The target was PTS sugar transporter subunit IIA from Eubacteriales, possibly a single domain of it.

Target sequence: MMDIASVLKKDRIILDLDAKDKNEALAKLTDLLFESGALNDKDAFLGDVLSREEISTTGIGNGIAIPHGKSLSVKETTVAIGRLKNETEWESVDGKPVKLVVLLAVNEADKTGVHVKLLSNMARKLASEENCKRLLDAKDADEIIKIFGE

Starting binder: MEEELEELGLTKEEIEKLAFYASTLYISLSWRYKRSNDEEENEEDKEEIRFVEQLLRRLEEQV

A model of the two together, with the target as the first chain:
């Protein structure tokens, strides 16, 4: 069983992420995953993420996006969180730019249940607009982790 | 008939996509429910939230 709190790590959270567009934001979050030991092959993982972004809307509204990649390059299913320095154009259900990115990194060898449970757990946390505002206003990575752990 | 239903069963990828869409819908309905002052809309949203939550649970069980 997997929840956000159990996979979230400080070295996979970045506030004030400087990116000029969606692809740069995703590339930098992929670098963060690679540098923190989550990925065997960052180029393969980023390629999968970008391919999925071409065919799906991952902005869920209120300035939040939940893109994902699924790859054998992921050592174990985890998450990278980035809060963008500047709001970024992103395909979103409310037509607004994105400021908070929750990138799911899914190990392709994991059973489908692991991925589905992670999504469900995250959805329950983000269903609270109060939590979303707290994430957007958080001062550091420890606050982000605290909010998901509650 | 059973063999035909198995052939039409959802793939792993389809289940994962459905879980993502259901999760997104659950979030947006929950936000709308909290924002609404309309009693009738609130009851409809509450029913849809229950449905989507049950769907998520069933998707979790399929995998």
């Amino acid at each position: 069983m997997m929840d956000i709190a159990s996979v979230l790590k400080k070295d996979r959270i970045i506030l004030d992420l400087d990116a000029k567009d969606k692809n740069e934001a995703l590339a930098k979050l992929t670098d963060l995953l690679f540098e923190s030991g989550a990925l065997n092959d960052k180029d393969a993982f980023l390629g999968d993420v970008l391919s999925r972004e071409e065919i799906s809307t991952t902005g869920i509204g209120n300035g939040i996006a939940i893109p994902h990649g699924k790859s054998l390059s992921v050592k174990e299913t985890t998450v990278a969180i980035g809060r963008l320095k500047n709001e970024t154009e992103w395909e979103s259900v409310d037509g607004k730019p994105v400021k908070l990115v929750v990138l799911l990194a899914v190990n392709e060898a994991d059973k489908t249940g692991v991925h589905v449970k992670l999504l469900s757990n995250m959805a329950r946390k983000l269903a609270s607009e109060e939590n979303c505002k707290r994430l957007l206003d958080a001062k550091d990575a420890d606050e982000i982790i605290k909010i998901f752990g509650e | 008939m059973e063999e035909e239903l198995e052939e039409l069963g959802l793939t792993k990828e389809e289940i994962e996509k459905l879980a993502f869409y259901a999760s997104t819908l659950y979030i947006s309905l929950s936000w709308r429910y909290k924002r609404s002052n309309d009693e009738e809309e609130n009851e409809e949203d509450k029913e849809e939230i229950r449905f989507v939550e049950q769907l998520l649970r069933r998707l979790e069980e399929q995998v």

Every structure described here, and every gain, loss or tie in binding, was computed rather than measured.

## Trial 1: positions 12 and 28

Where the binder's second helix was changed from lysine 12 to leucine and serine 28 to arginine, predicted affinity climbed. Lys12 had hydrogen-bonded to the backbone of target Asp110 but lay near the similarly charged Lys70; leucine shed that charge and rested against target Lys111. Ser28 had made no lasting contact, whereas the longer arginine reached target Val93 and hydrogen-bonded to the Ile60 backbone. Either relieved repulsion or added reach may have helped, and both changes were kept.

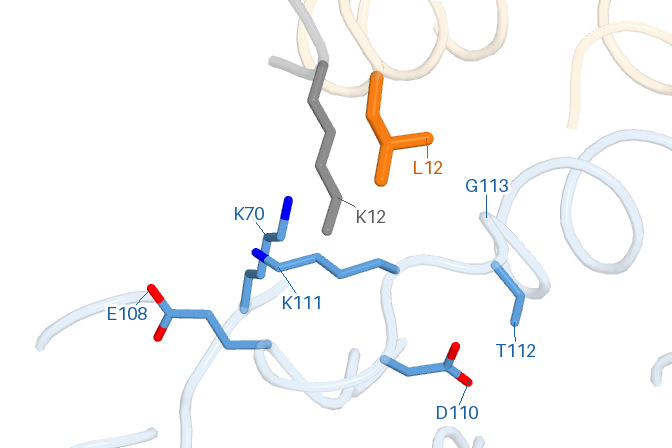
Lysine 12 to leucine near target Lys70, Asp110, Lys111 and Thr112, with the old side chain gray, the new one orange and target residues blue. These views use one predicted model apiece and draw its polar contacts as dashes; a bond that most other predictions lack is treated as absent in the text.

## Trial 2: positions 27 and 59

Per the model, binding after changing isoleucine 27 to leucine and leucine 59 to valine moved downward from the best design so far. Leu27, in the second helix, met the same target residues as isoleucine: Ile60, Ala123, Leu126 and Ala127. Position 59, in the third helix, only grazed target Val116 either way. These contacts did not explain the decline, and neither change was kept.

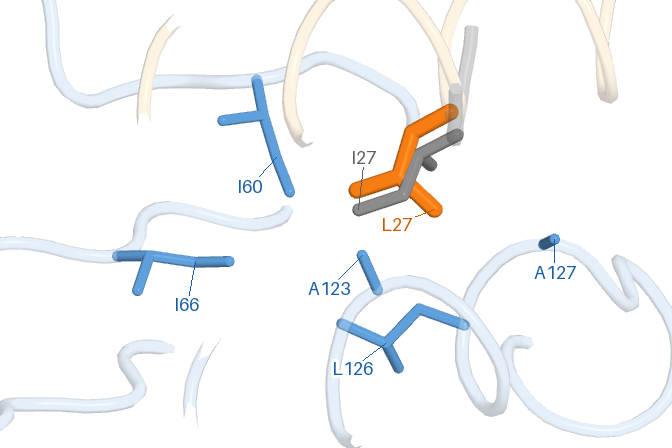
Isoleucine 27 to leucine among target Ile60, Ala123, Leu126 and Ala127.

## Trial 3: positions 26 and 35

The variant changing tyrosine 26 to tryptophan and arginine 35 to phenylalanine, both in the second helix, was predicted to bind far more weakly. Tryptophan retained tyrosine's contacts with target Ala123 and Arg124 but lost Ala127. Phenylalanine could not reproduce arginine's hydrogen bond to target Asn62 or salt bridge with Glu129. Binder Trp31 also lost touch with target Ile60, suggesting a wider disturbance. Both changes were dropped.

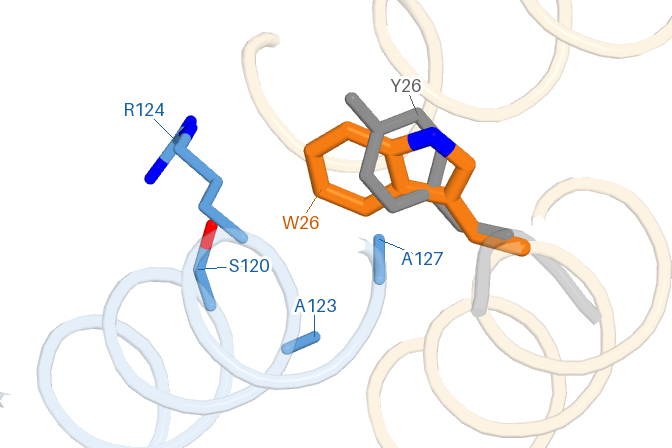
Tyrosine 26 to tryptophan beside target Ala123, Arg124 and Ala127.

## Trial 4: positions 20 and 27

Given phenylalanine 20 to tyrosine and isoleucine 27 to glycine, the model expected greatly diminished binding. Phe20, in the second helix, had lain against target His68 and Leu119, but the variant could not be placed reliably on the target. Glycine removes a hydrophobic side chain and tends to destabilize helices, a plausible cause that could not be separated from the tyrosine. The pair was discarded.

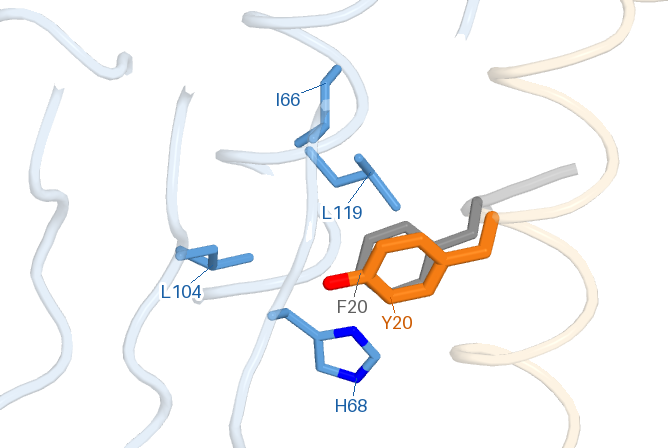
Phenylalanine 20 to tyrosine near target Ile66, His68 and Leu119.

## Trial 5: positions 19 and 56

With alanine 19 changed to proline and leucine 56 to alanine, computed affinity decreased sharply. Ala19 had touched target Val116, while Leu56, in the third helix, had only brushed Ser120. No dependable bound structure emerged. Proline may have distorted the second helix, or the smaller alanine may have loosened the binder's own fold. Neither change was retained.

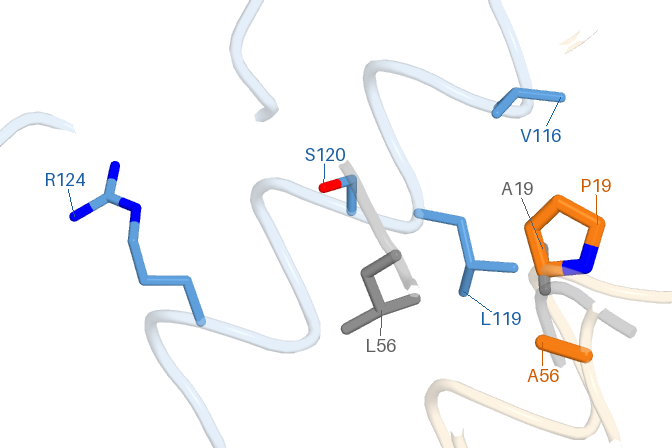
Alanine 19 to proline and leucine 56 to alanine, with target Val116, Leu119, Ser120 and Arg124.

## Trial 6: positions 20 and 24

Where phenylalanine 20 was changed to glutamate and threonine 24 to valine, predicted affinity rose. Glu20 made only glancing contact with target His68 and Leu119, so the aromatic ring appeared dispensable. Val24, a turn along the helix, kept threonine's contact with target Ile60 while replacing a hydroxyl with a methyl group, probably a better match for that nonpolar neighbor. Binder Ser23 also gained a hydrogen bond to the target's Leu119 backbone. Both changes were carried forward, their separate contributions unknown.

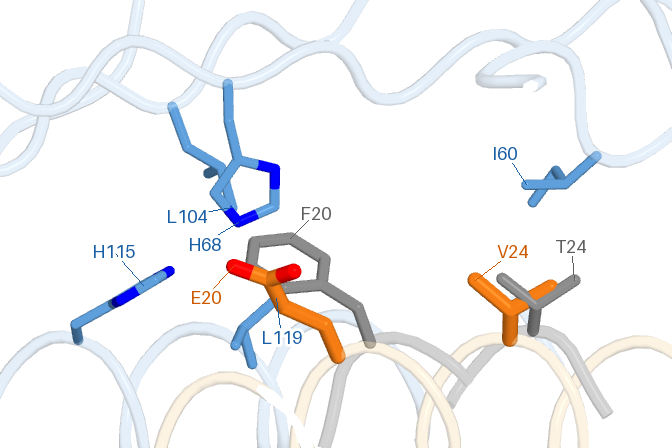
Phenylalanine 20 to glutamate and threonine 24 to valine, with target Ile60, His68 and Leu119.

## Trial 7: positions 15 and 23

Modelled binding after changing isoleucine 15 to alanine and serine 23 to glutamate, both in the second helix, moved downward. Position 15 remained at the fringe of target Val116. Glu23 gave up serine's backbone hydrogen bond and pressed against target Ile66, Leu119, Met122 and Ala123, where burying a charge was probably costly. The changes were set aside.

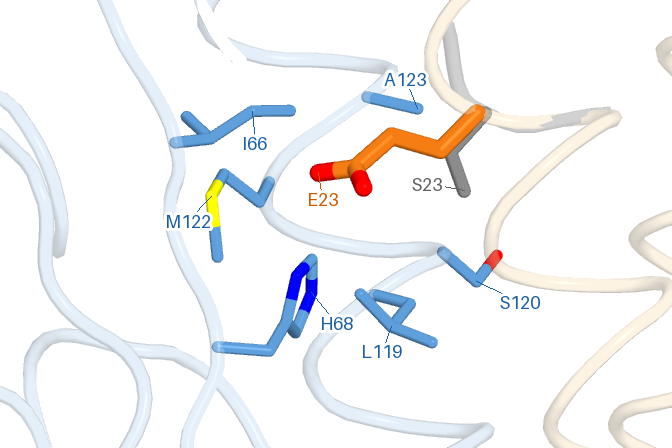
Serine 23 to glutamate among target Ile66, Leu119, Met122 and Ala123.

## Trial 8: positions 27 and 56

Against the best design so far, the variant changing isoleucine 27 to valine and leucine 56 to serine was predicted to bind much more weakly. The shorter valine still met target Ala123 and Leu126 but no longer Ile60 or Ala127, apparently underfilling the patch. Ser56 stayed marginal to target Ser120, although losing leucine could have weakened the binder's fold. Both were rejected.

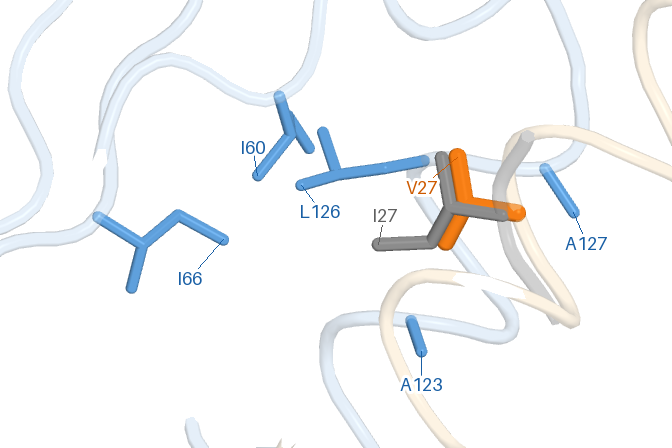
Isoleucine 27 to valine among target Ile60, Ala123, Leu126 and Ala127.

## Trial 9: positions 16 and 60

Given glutamate 16 to histidine and glutamate 60 to aspartate, the model expected essentially unaltered binding. In the second helix, His16 replaced a salt bridge to target Lys70 with a hydrogen bond. In the third, Asp60 left target Ser120 and Arg124 for a salt bridge with Lys117. Each position thus retained a polar partner, which may explain the tie. The best design so far stood.

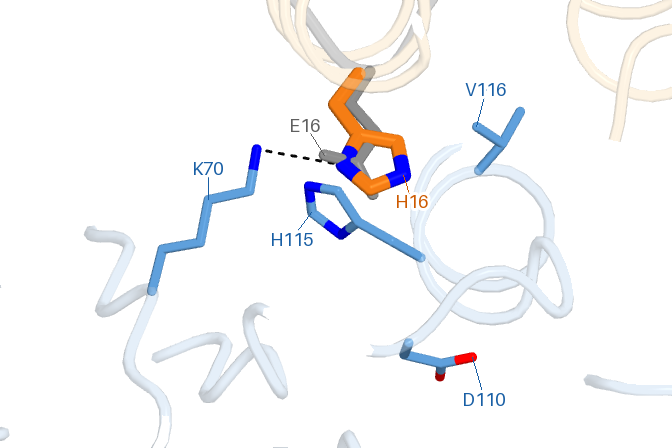
Glutamate 16 to histidine near target Lys70, His115 and Val116.

## Trial 10: positions 19 and 57

With alanine 19 changed to glutamate and arginine 57 to histidine, predicted affinity decreased. Glu19 kept contact with target Val116, reached Leu119 and hydrogen-bonded to Ser120, while His57, in the third helix, eased a like-charge encounter with target Arg124. These apparent gains came with the loss of binder Ser23's hydrogen bond, perhaps because glutamate crowded the helix. Neither change was kept.

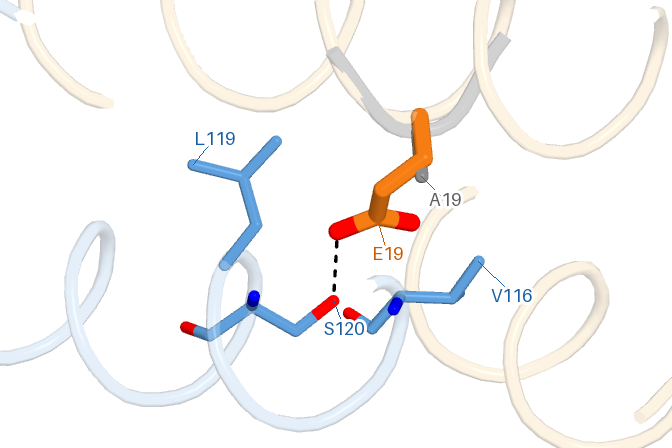
Alanine 19 to glutamate beside target Val116, Leu119 and Ser120.

## Trial 11: positions 28 and 53

Where arginine 28 was changed to alanine and glutamate 53 to lysine, computed affinity slipped. Alanine lost arginine's hold on target Val93 and the Ile60 backbone, and Lys53, in the third helix, gave up a faint contact with target Arg124. The result agreed with a useful role for Arg28, though the charge reversal could also have mattered. Both changes were dropped.

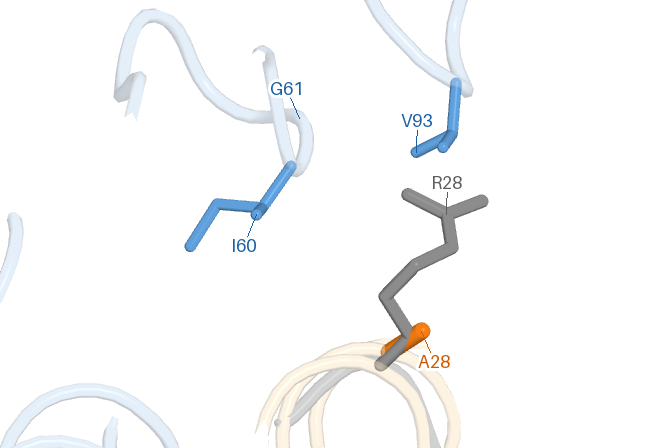
Arginine 28 to alanine near target Ile60, Gly61 and Val93.

## Trial 12: positions 23 and 60

Per the model, binding after changing serine 23 to asparagine and glutamate 60 to tyrosine moved steeply downward. The bulkier Asn23 hydrogen-bonded to target Ser120 instead of the Leu119 backbone. Tyr60 lay against target Met1 and Lys117, forfeiting glutamate's bonds to Ser120 and Arg124. Unlike aspartate, it offered no charge for a substitute salt bridge, which may have contributed. The pair was discarded.

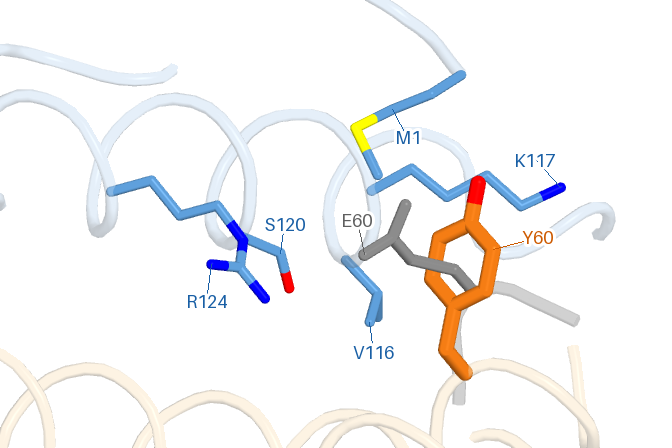
Glutamate 60 to tyrosine, with target Met1, Lys117, Ser120 and Arg124.

## Trial 13: positions 16 and 27

The variant changing glutamate 16 to aspartate and isoleucine 27 to leucine was predicted to bind more weakly. Asp16 preserved the salt bridge with target Lys70 and hydrogen-bonded to His115, but lost Val116. Leu27 again kept isoleucine's partners, while binder Ser23 lost its hydrogen bond. This repeated decline with leucine suggested that side-chain shape mattered at position 27, although leucine was never tested alone. Neither change was retained.

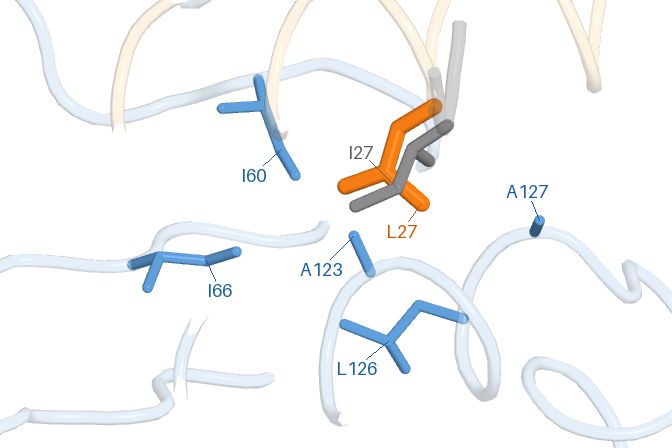
Isoleucine 27 to leucine, with target Ile60, Ile66, Ala123, Leu126 and Ala127.

## Trial 14: positions 16 and 35

Given glutamate 16 to leucine and arginine 35 to asparagine, the model expected diminished binding. Leu16 touched target Thr112 and His115 but, unlike glutamate or histidine, could form no polar bond with Lys70. Asn35 hydrogen-bonded to target Glu129, which arginine by then only skimmed, but this apparently did not compensate. The changes were set aside.

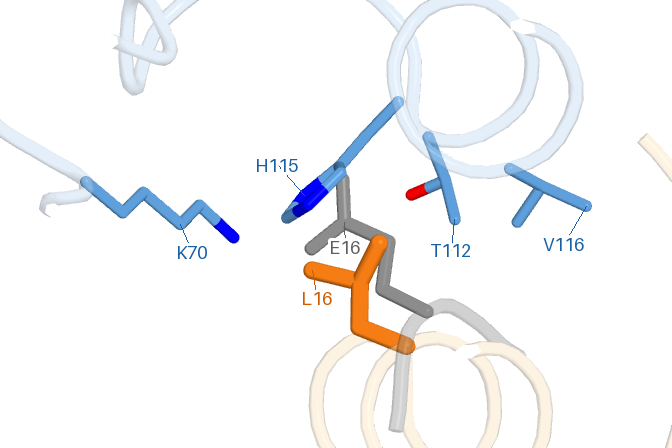
Glutamate 16 to leucine near target Lys70, Thr112 and His115.

## Trial 15: positions 15 and 31

With isoleucine 15 changed to valine and tryptophan 31 to arginine, predicted affinity decreased greatly. Val15 made somewhat closer contact with target Val116. Trp31, in the second helix, had spanned target Ile60, Gly61, Asn62, Ala127, Glu129 and Cys132 while hydrogen-bonding to the Leu126 backbone. Arginine kept that bond and added one to Gly61 but lost most of the packing, so the broad ring was probably what the site required. Both changes were rejected.

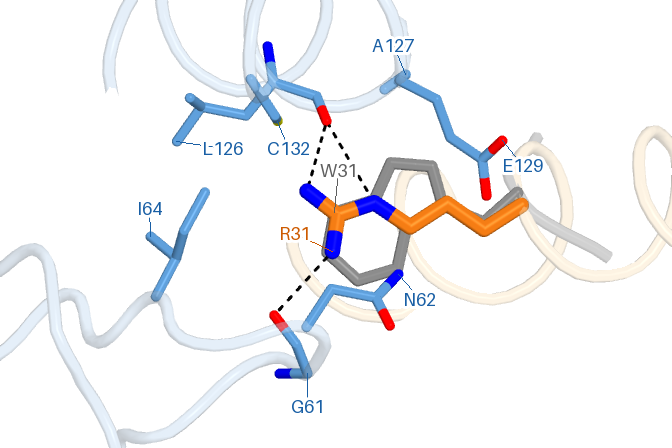
Tryptophan 31 to arginine among target Gly61, Asn62, Leu126, Glu129 and Cys132.

## Trial 16: positions 34 and 35

Where the second helix was changed from lysine 34 to glutamine and arginine 35 to glutamate, predicted affinity climbed. Both original residues had made little contact with target Glu129. Gln34 settled against it, and its amide hydrogen-bonded to the backbone of target Ala127 and Glu129. Glu35 also lay against Glu129 despite their like charges, so the glutamine seemed the likelier, though unisolated, source of the gain. Both changes were kept.

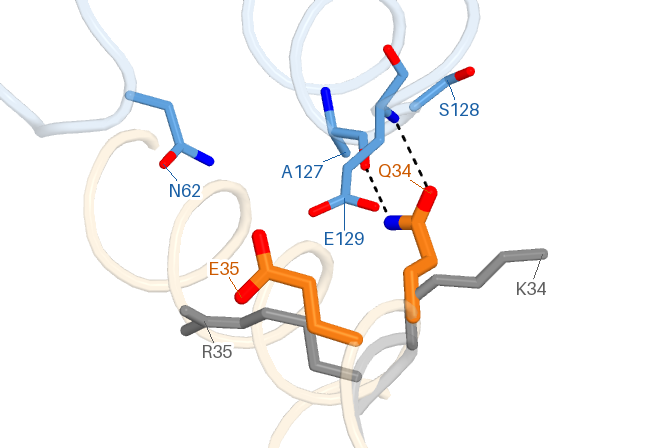
Lysine 34 to glutamine and arginine 35 to glutamate beside target Asn62, Ala127 and Glu129.

## What the predictions favored

The best design overall combined the changes from trials 1, 6 and 16. It had a confidently modelled interface and was predicted to bind far better than the starting binder.

Final binder: MEEELEELGLTLEEIEKLAEYASVLYIRLSWRYQESNDEEENEEDKEEIRFVEQLLRRLEEQV

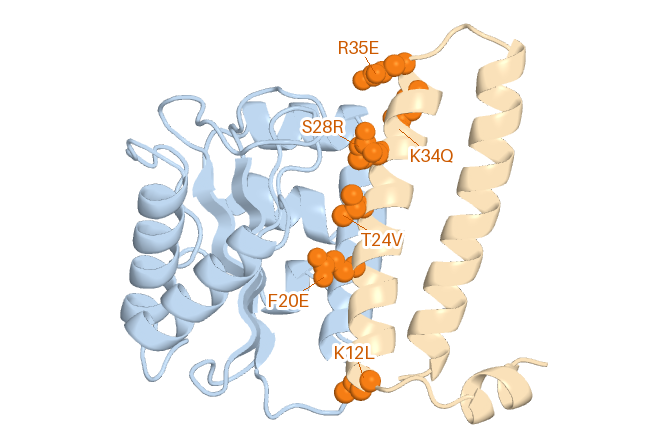
The final complex, with the target pale blue, the binder pale orange and side chains that differ from the start as orange spheres.

The predictions favored a second helix presenting Ile27 and Trp31 to the largely nonpolar surface around target Ile60, Leu126 and Ala127, flanked by binder Val24 and Tyr26. They favored small residues at binder positions 19 and 23, facing target Val116 and Leu119, and long polar side chains at 28 and 34 to reach exposed target backbone. Elsewhere, they favored an uncharged residue at binder position 12, a polar partner for target Lys70 at 16, and an acid at 60 for target Arg124 or Lys117.

Because changes came in pairs, these preferences remained inferences. The predictions argued against reshaping Ile27, replacing the ring of Trp31, enlarging positions 19 or 23, shrinking Leu56, and placing proline or glycine within the binding helix.